Designing a nanobody against glucosamine 6-phosphate N-acetyltransferase

The starting design is a nanobody that lies across the strands and adjoining loops of its target, glucosamine 6-phosphate N-acetyltransferase.

Target: MHMKKSGDYYVTVVEDVTLGQIVATATLIIEHKFIHSCAKRGRVEDVVVSDECRGKQLGKLLLSTLTLLSKKLNCYKITLECLPQNVGFYKKFGYTVSEENYMCRRFLK

Starting nanobody: QVQLQESGGGLVQAGGSLRLSCAASRSFDDFLAQNWYRQPPGMQRELVATIFRRGETLYADSVKGRFTISRDRARNTVYLQMNSLKPEDTGVYYCNAAERDSSGLGLKNYWGQGTQVTVSS

Folding the sequences together gives this model.
């Protein structure tokens, strides 16, 4: 497992050295809030685990690592957004569905 | 359905430089990471450098300070600038791209065909 800190970004990859490729990723982003006495919030993005490694509990390892890191950095919560079909996956790791909606306005490239 | 094409390999004397290129048939904004791997003669393939979707980079310890991964968004091309080359840098260099699969949790890898780099004493 390799982790790169770049400011408020913690990018994690897992390499299977036998396969010679990346088999999982996850990113933790630290968001600073002015309200709540400059509280911090963790945001998780880019969680993927290759099919070859799903039986090895690698998703659990990645998510647990980022959760512990956000606690160590004094974040008051950790959040993410996901496809509806993946809600059940994240519920296994203590996430609950938020009452708020994610709203998106896309600009063409 | 992504095609990756490496170029820029060759023979170079120790201390020299090479720049490898990897052109992608699709926008690299869709990839979570783009990577360079190398396979030294008679050895297993090893990760050399990574550039993530947001631009963060990661390097193998053996190449830190000598190699730089970068990309050109307009050309959908990833580069590996290799400076201060050593004989142990000899090998076949492979371009790789990783993206999220249709399930939203899985990973799909794409590989180029490889380009030979030979560093002579």
């Amino acid at each position: 497992m390799h982790m790169k800190k770049s400011g408020d970004y913690y990018v994690t990859v897992v390499e299977d050295v036998t396969l010679g490729q990346i088999v999982a990723t996850a990113t933790l982003i630290i968001e600073h809030k002015f309200i709540h006495s400059c509280a911090k919030r963790g945001r998780v993005e880019d969680v993927v685990v290759s099919d070859e490694c799903r039986g090895k509990q690698l998703g659990k390892l990645l998510l647990s690592t980022l959760t512990l890191l956000s606690k160590k950095l004094n974040c008051y919560k950790i959040t993410l957004e996901c496809l509806p079909q993946n809600v059940g996956f994240y519920k296994k790791f203590g996430y609950t569905v938020s009452e708020e909606n994610y709203m998106c306005r896309r600009f063409l490239k | 359905q992504v095609q990756l094409q490496e170029s820029g390999g060759g023979l170079v004397q120790a201390g020299g430089s090479l720049r490898l290129s990897c052109a992608a048939s699709r926008s690299f904004d869709d990839f979570l990471a783009q990577n360079w791997y190398r396979q030294p003669p008679g050895m297993q393939r090893e990760l050399v450098a990574t550039i993530f979707r947001r631009g963060e980079t990661l390097y193998a310890d053996s190449v830190k300070g000598r190699f730089t991964i970068s990309r050109d968004r307009a050309r959908n091309t990833v580069y590996l600038q290799m400076n201060s080359l050593k004989p142990e840098d000899t090998g076949v260099y492979y371009c790789n791209a990783a993206e999220r699969d249709s399930s939203g949790l899985g990973l799909k890898n794409y590989w180029g065909q490889g380009t030979q780099v030979t560093v002579s004493s």

Numbering runs sequentially along each chain, without an antibody scheme. The binder's CDR2 covers target V11 and V13 and pairs arginines with target E45 and D46. CDR1 meets target D46 and V48, CDR3 follows target V47 to S50, and the framework rests against the stretch around target Q21. All structures and outcomes here are model predictions, so experiments might show different effects.

Each step edits the parent, the best design so far.

1. What follows from G to F at position 106 in CDR3? Result: The modelled interface deteriorates sharply. The glycine only grazes target V48, V49 and R54, and with phenylalanine the binder cannot be placed reliably, leaving the cause uncertain.

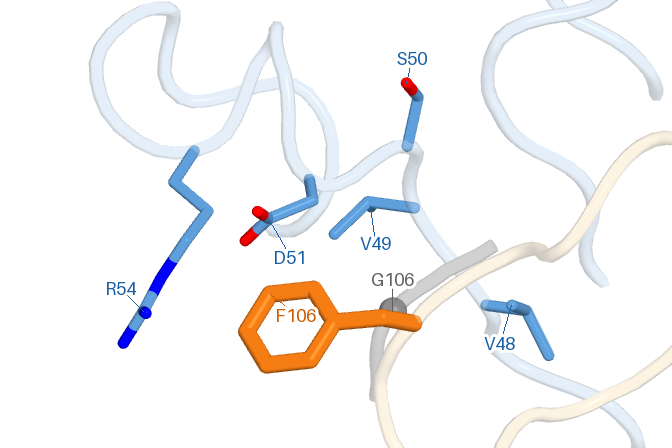
G to F at position 106 near target V48, V49 and R54, with the old side chain gray, the new orange and target residues blue. These views use one predicted model apiece and draw its polar contacts as dashes; only those that persist from model to model count as bonds in the text.

2. How does CDR3 respond to S to H at position 103, L to F at 105 and L to P at 107? Result: The calculation strongly disfavors the set. In the parent, L105 contacts target F89 and Y90, while L107 lies against target I22, V23 and V48. No dependable pose emerges. Proline may distort the loop, but its effect is not isolated.

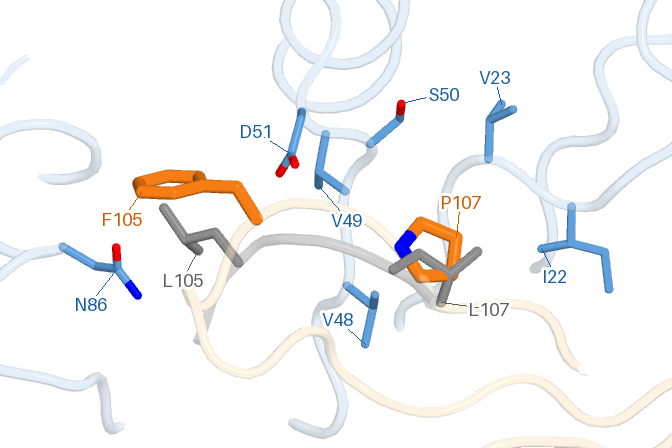
L to P at position 107 and L to F at 105, near target I22, V48 and N86.

3. What about T to W at position 50 in CDR2, with R to Q at 100, L to I at 105 and L to G at 107 in CDR3? Result: This is predicted to be severely damaging. Glutamine cannot keep R100's salt bridge to target D46, nor glycine L107's packing, although the variant's placement is too uncertain to assign blame.

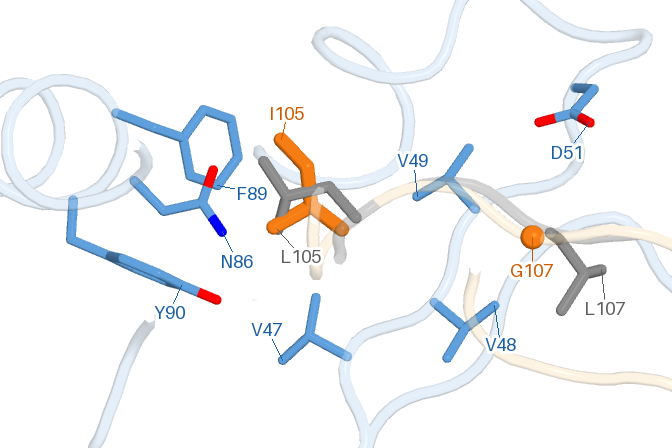
L to I at position 105 and L to G at 107, near target V48, F89 and Y90.

4. What comes of R to A at position 54 in CDR2, with S to Y at 103 and L to W at 105 in CDR3? Result: The modelled interface deteriorates greatly. Alanine gives up salt bridges to target E45 and D46, and two larger rings may crowd target N86. No reliable pose confirms either explanation.

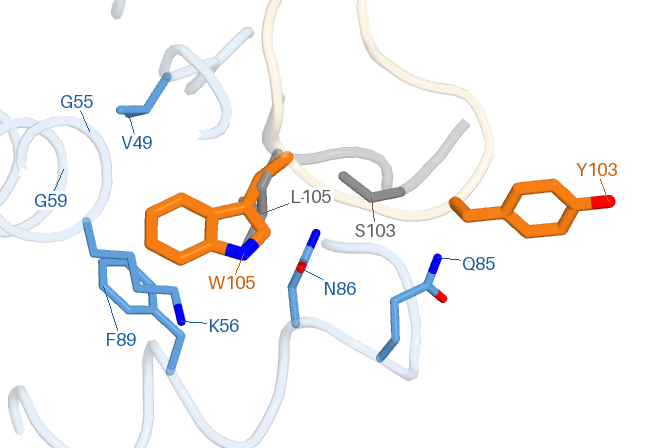
L to W at position 105 and S to Y at 103, near target Q85, N86 and F89.

5. How do D to N at position 29 and N to D at 35 (CDR1), R to K at 53 (CDR2) and N to P at 109 (CDR3) fare? Result: They are disfavored by the calculation. Of the original residues, only R53 engages firmly, pairing with target E45 and D46. Lysine might bridge these acids less well, but the new arrangement is unresolved.

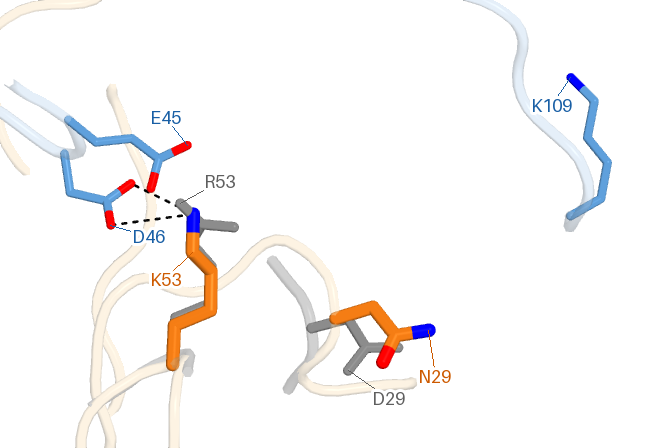
R to K at position 53 and D to N at 29, with target E45, D46 and K109.

6. What does G to D at position 106 in CDR3 do? Result: It is predicted to be damaging, and the starting design remains the parent. Aspartate might be repelled by nearby target D51 or restrict the loop, though there is no trustworthy pose to check.

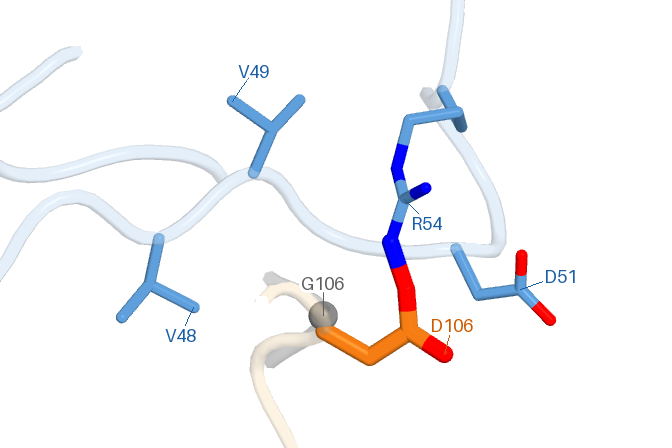
G to D at position 106, near target V49, D51 and R54.

7. What follows from E to V at position 56 in CDR2? Result: The modelled interface improves, and the edit is kept. Glutamate packs only against target V11, whereas valine also meets target K4, S6 and Y9. A nonpolar side chain seems to suit this patch, even though binder R54 loses its salt bridge to target D46.

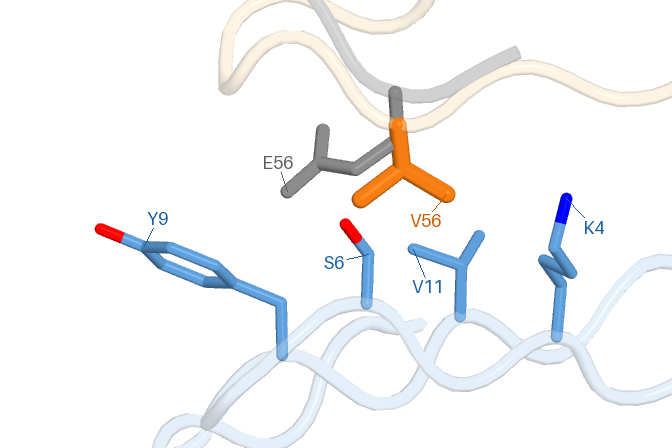
E to V at position 56, near target K4, S6, Y9 and V11.

8. How does L to I at position 32 in CDR1 fare? Result: The calculation favors it, so it joins the parent. Both isomers rest against target D46 and V48, and the contacts do not explain the gain.

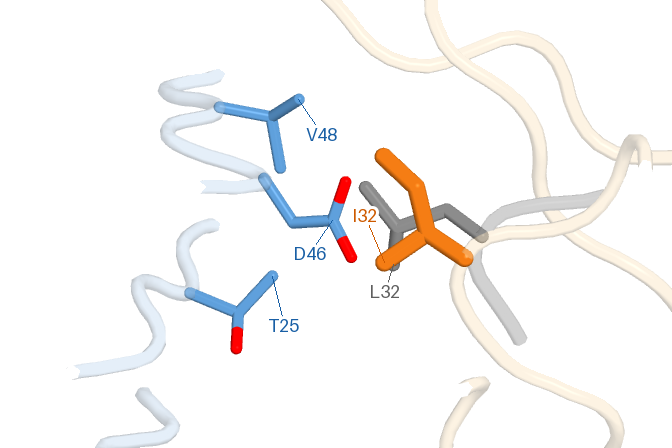
L to I at position 32, near target T25, D46 and V48.

9. What about S to I at position 27 in CDR1, with F to L at 52, R to G at 54 and V to L at 56 in CDR2? Result: The modelled interface deteriorates. L52 keeps target V11 but loses V13, and G54 gives up target Y9 and E45. L56 packs much as valine does and I27 makes no lasting contact, so positions 52 and 54 are the likelier causes.

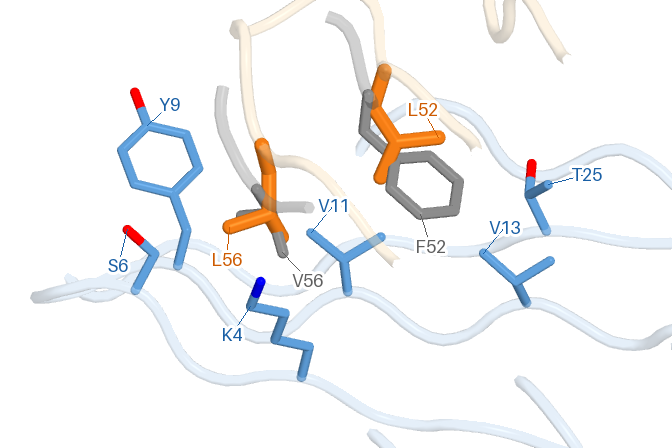
V to L at position 56 and F to L at 52, near target Y9, V11 and V13.

10. What comes of L to K at position 58 in CDR2, with R to A at 100 and L to M at 107 in CDR3? Result: The trio is predicted to be advantageous and is carried forward. K58 replaces glancing contacts with packing against target K4 and a salt bridge to target E15. M107 reaches target A24 and S50 and forms a backbone hydrogen bond with target V49. Together these gains apparently outweigh losing R100's salt bridge to target D46.

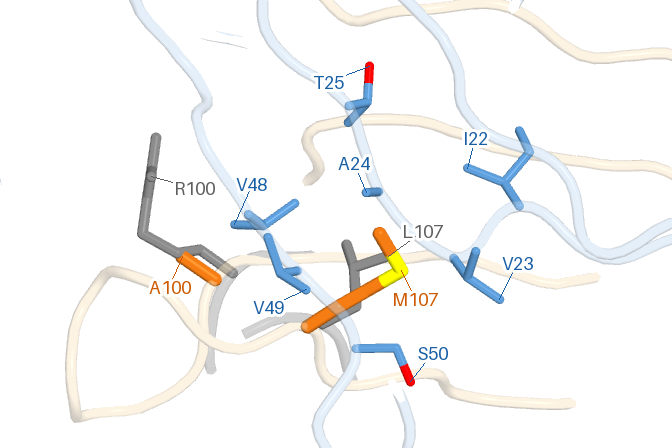
L to M at position 107 and R to A at 100, near target A24, V48 and V49.

11. What does S to T at position 103 in CDR3 do? Result: It is predicted to be tolerated, without displacing the parent. The backbone hydrogen bond to target N86 persists, and an added one to target Q85 brings no evident benefit.

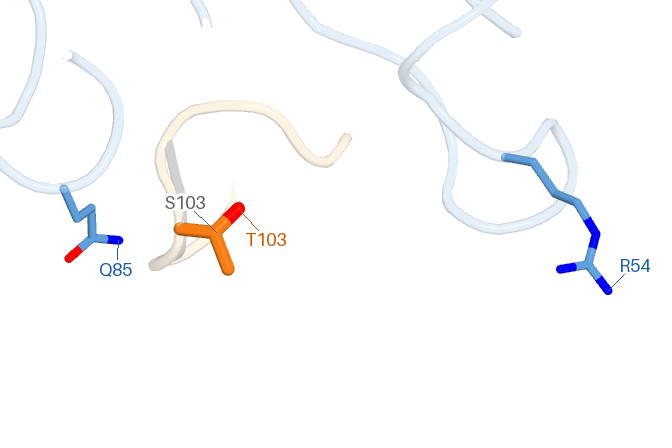
S to T at position 103, with target R54 and Q85.

12. How do F to I at position 28 and D to S at 29 in CDR1 fare alongside R to Y at 54 and T to L at 57 in CDR2? Result: The modelled interface improves, and all four are kept. Y54 lies against target Y9, I29 and E45, swaps a salt bridge to E45 for a hydrogen bond, and removes a positive charge beside target R43. The other three hardly meet the target, making tyrosine the plausible but unproven contributor.

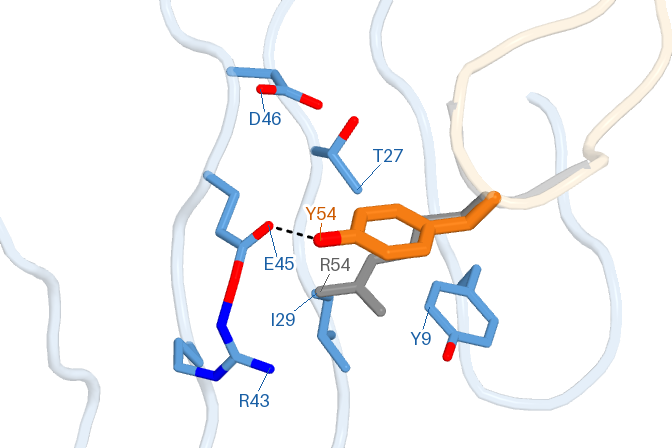
R to Y at position 54, near target Y9, I29, R43 and E45.

13. What follows from D to H at position 101 in CDR3? Result: The calculation disfavors it. Histidine removes a like-charge pairing with target D51 but finds no steady partner. Binder R45, S103 and M107 lose contacts with target Q21, N86 and I22 respectively, suggesting a wider shift.

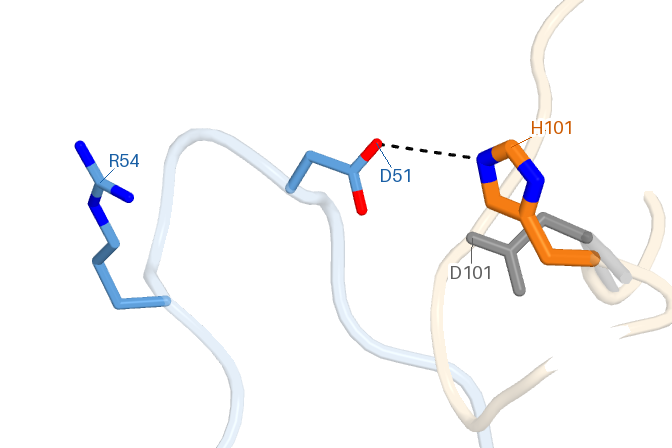
D to H at position 101, with target D51 and R54.

14. What about S to G at position 103 in CDR3? Result: The modelled interface holds level, and the parent stays. Glycine keeps the hydrogen bond to target N86, as expected for a bond made by the backbone.

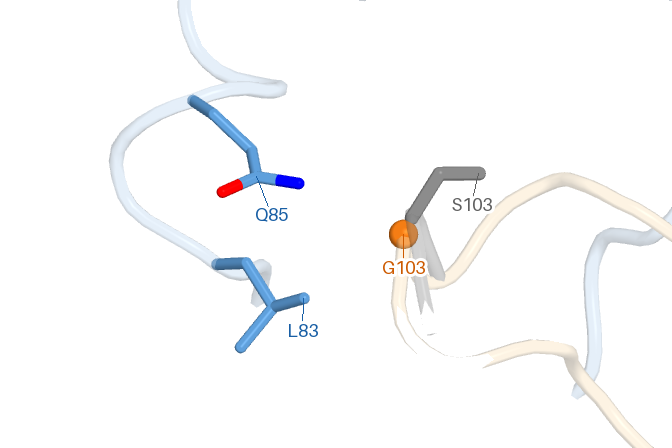
S to G at position 103, near target L83 and Q85.

15. What comes of T to W at position 50, F to L at 52 and K to R at 58 in CDR2, with S to A at 103 in CDR3? Result: The combination is predicted to be highly damaging. Threonine only skims target I22, while tryptophan also presses against target H2, V13 and E15. R58 lacks lysine's salt bridge to target E15, and framework hydrogen bonds to target V17 and Q21 disappear. L52 and A103 retain their partners, so disruption around positions 50 and 58 is a reasonable guess.

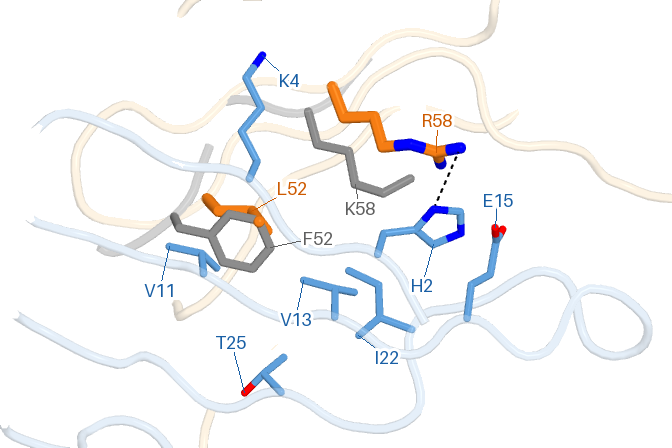
F to L at position 52 and K to R at 58, near target H2, V13 and E15.

16. How does K to T at position 58 in CDR2 combine with S to L at 102, L to Y at 105 and G to W at 106 in CDR3? Result: The set is predicted to be tolerated but is not adopted. T58 loses the salt bridge, L102 stays peripheral, and Y105 keeps target V49 and F89 while releasing N86 and Y90. W106 may compensate by packing along target V49 to D51 and R54, so this position can take bulk in some settings.

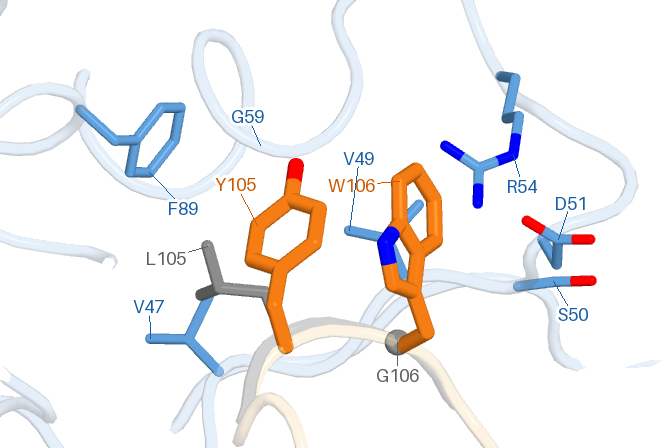
L to Y at position 105 and G to W at 106, near target V49, R54 and F89.

The best design comes from step 12, and the calculation strongly favors it over the start. It carries I28, S29, I32, Y54, V56, L57, K58, A100 and M107, with a confidently modelled interface.

Final nanobody: QVQLQESGGGLVQAGGSLRLSCAASRSISDFIAQNWYRQPPGMQRELVATIFRYGVLKYADSVKGRFTISRDRARNTVYLQMNSLKPEDTGVYYCNAAEADSSGLGMKNYWGQGTQVTVSS

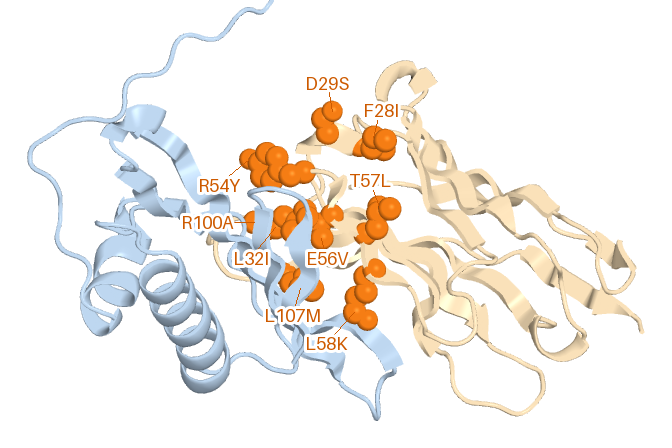
The final complex, with the target pale blue, the binder pale orange and side chains that differ from the start as orange spheres.

Against this target, the predictions favor branched nonpolar side chains at two individually tested binder positions: valine at 56, against target Y9 and V11, and isoleucine at 32, against target D46 and V48. Grouped edits support a neutral, hydrogen-bonding aromatic at 54, lysine at 58 opposite target E15, and flexible, nonpolar methionine at 107. The favored interface also retains F52 on target V11 and V13, R53 paired with target D46, L105 against target F89, CDR3 backbone bonds to target V49, and hydrogen bonds from framework Y37, Q44 and R45. Binder position 103 accepts serine, threonine or glycine.

The predictions argue against histidine at 101 and against phenylalanine or aspartate as lone edits at 106. Tryptophan at 50, leucine at 52, tiny residues at 54, and proline or glycine at 107 also merit caution, although each appears only within disfavored combinations.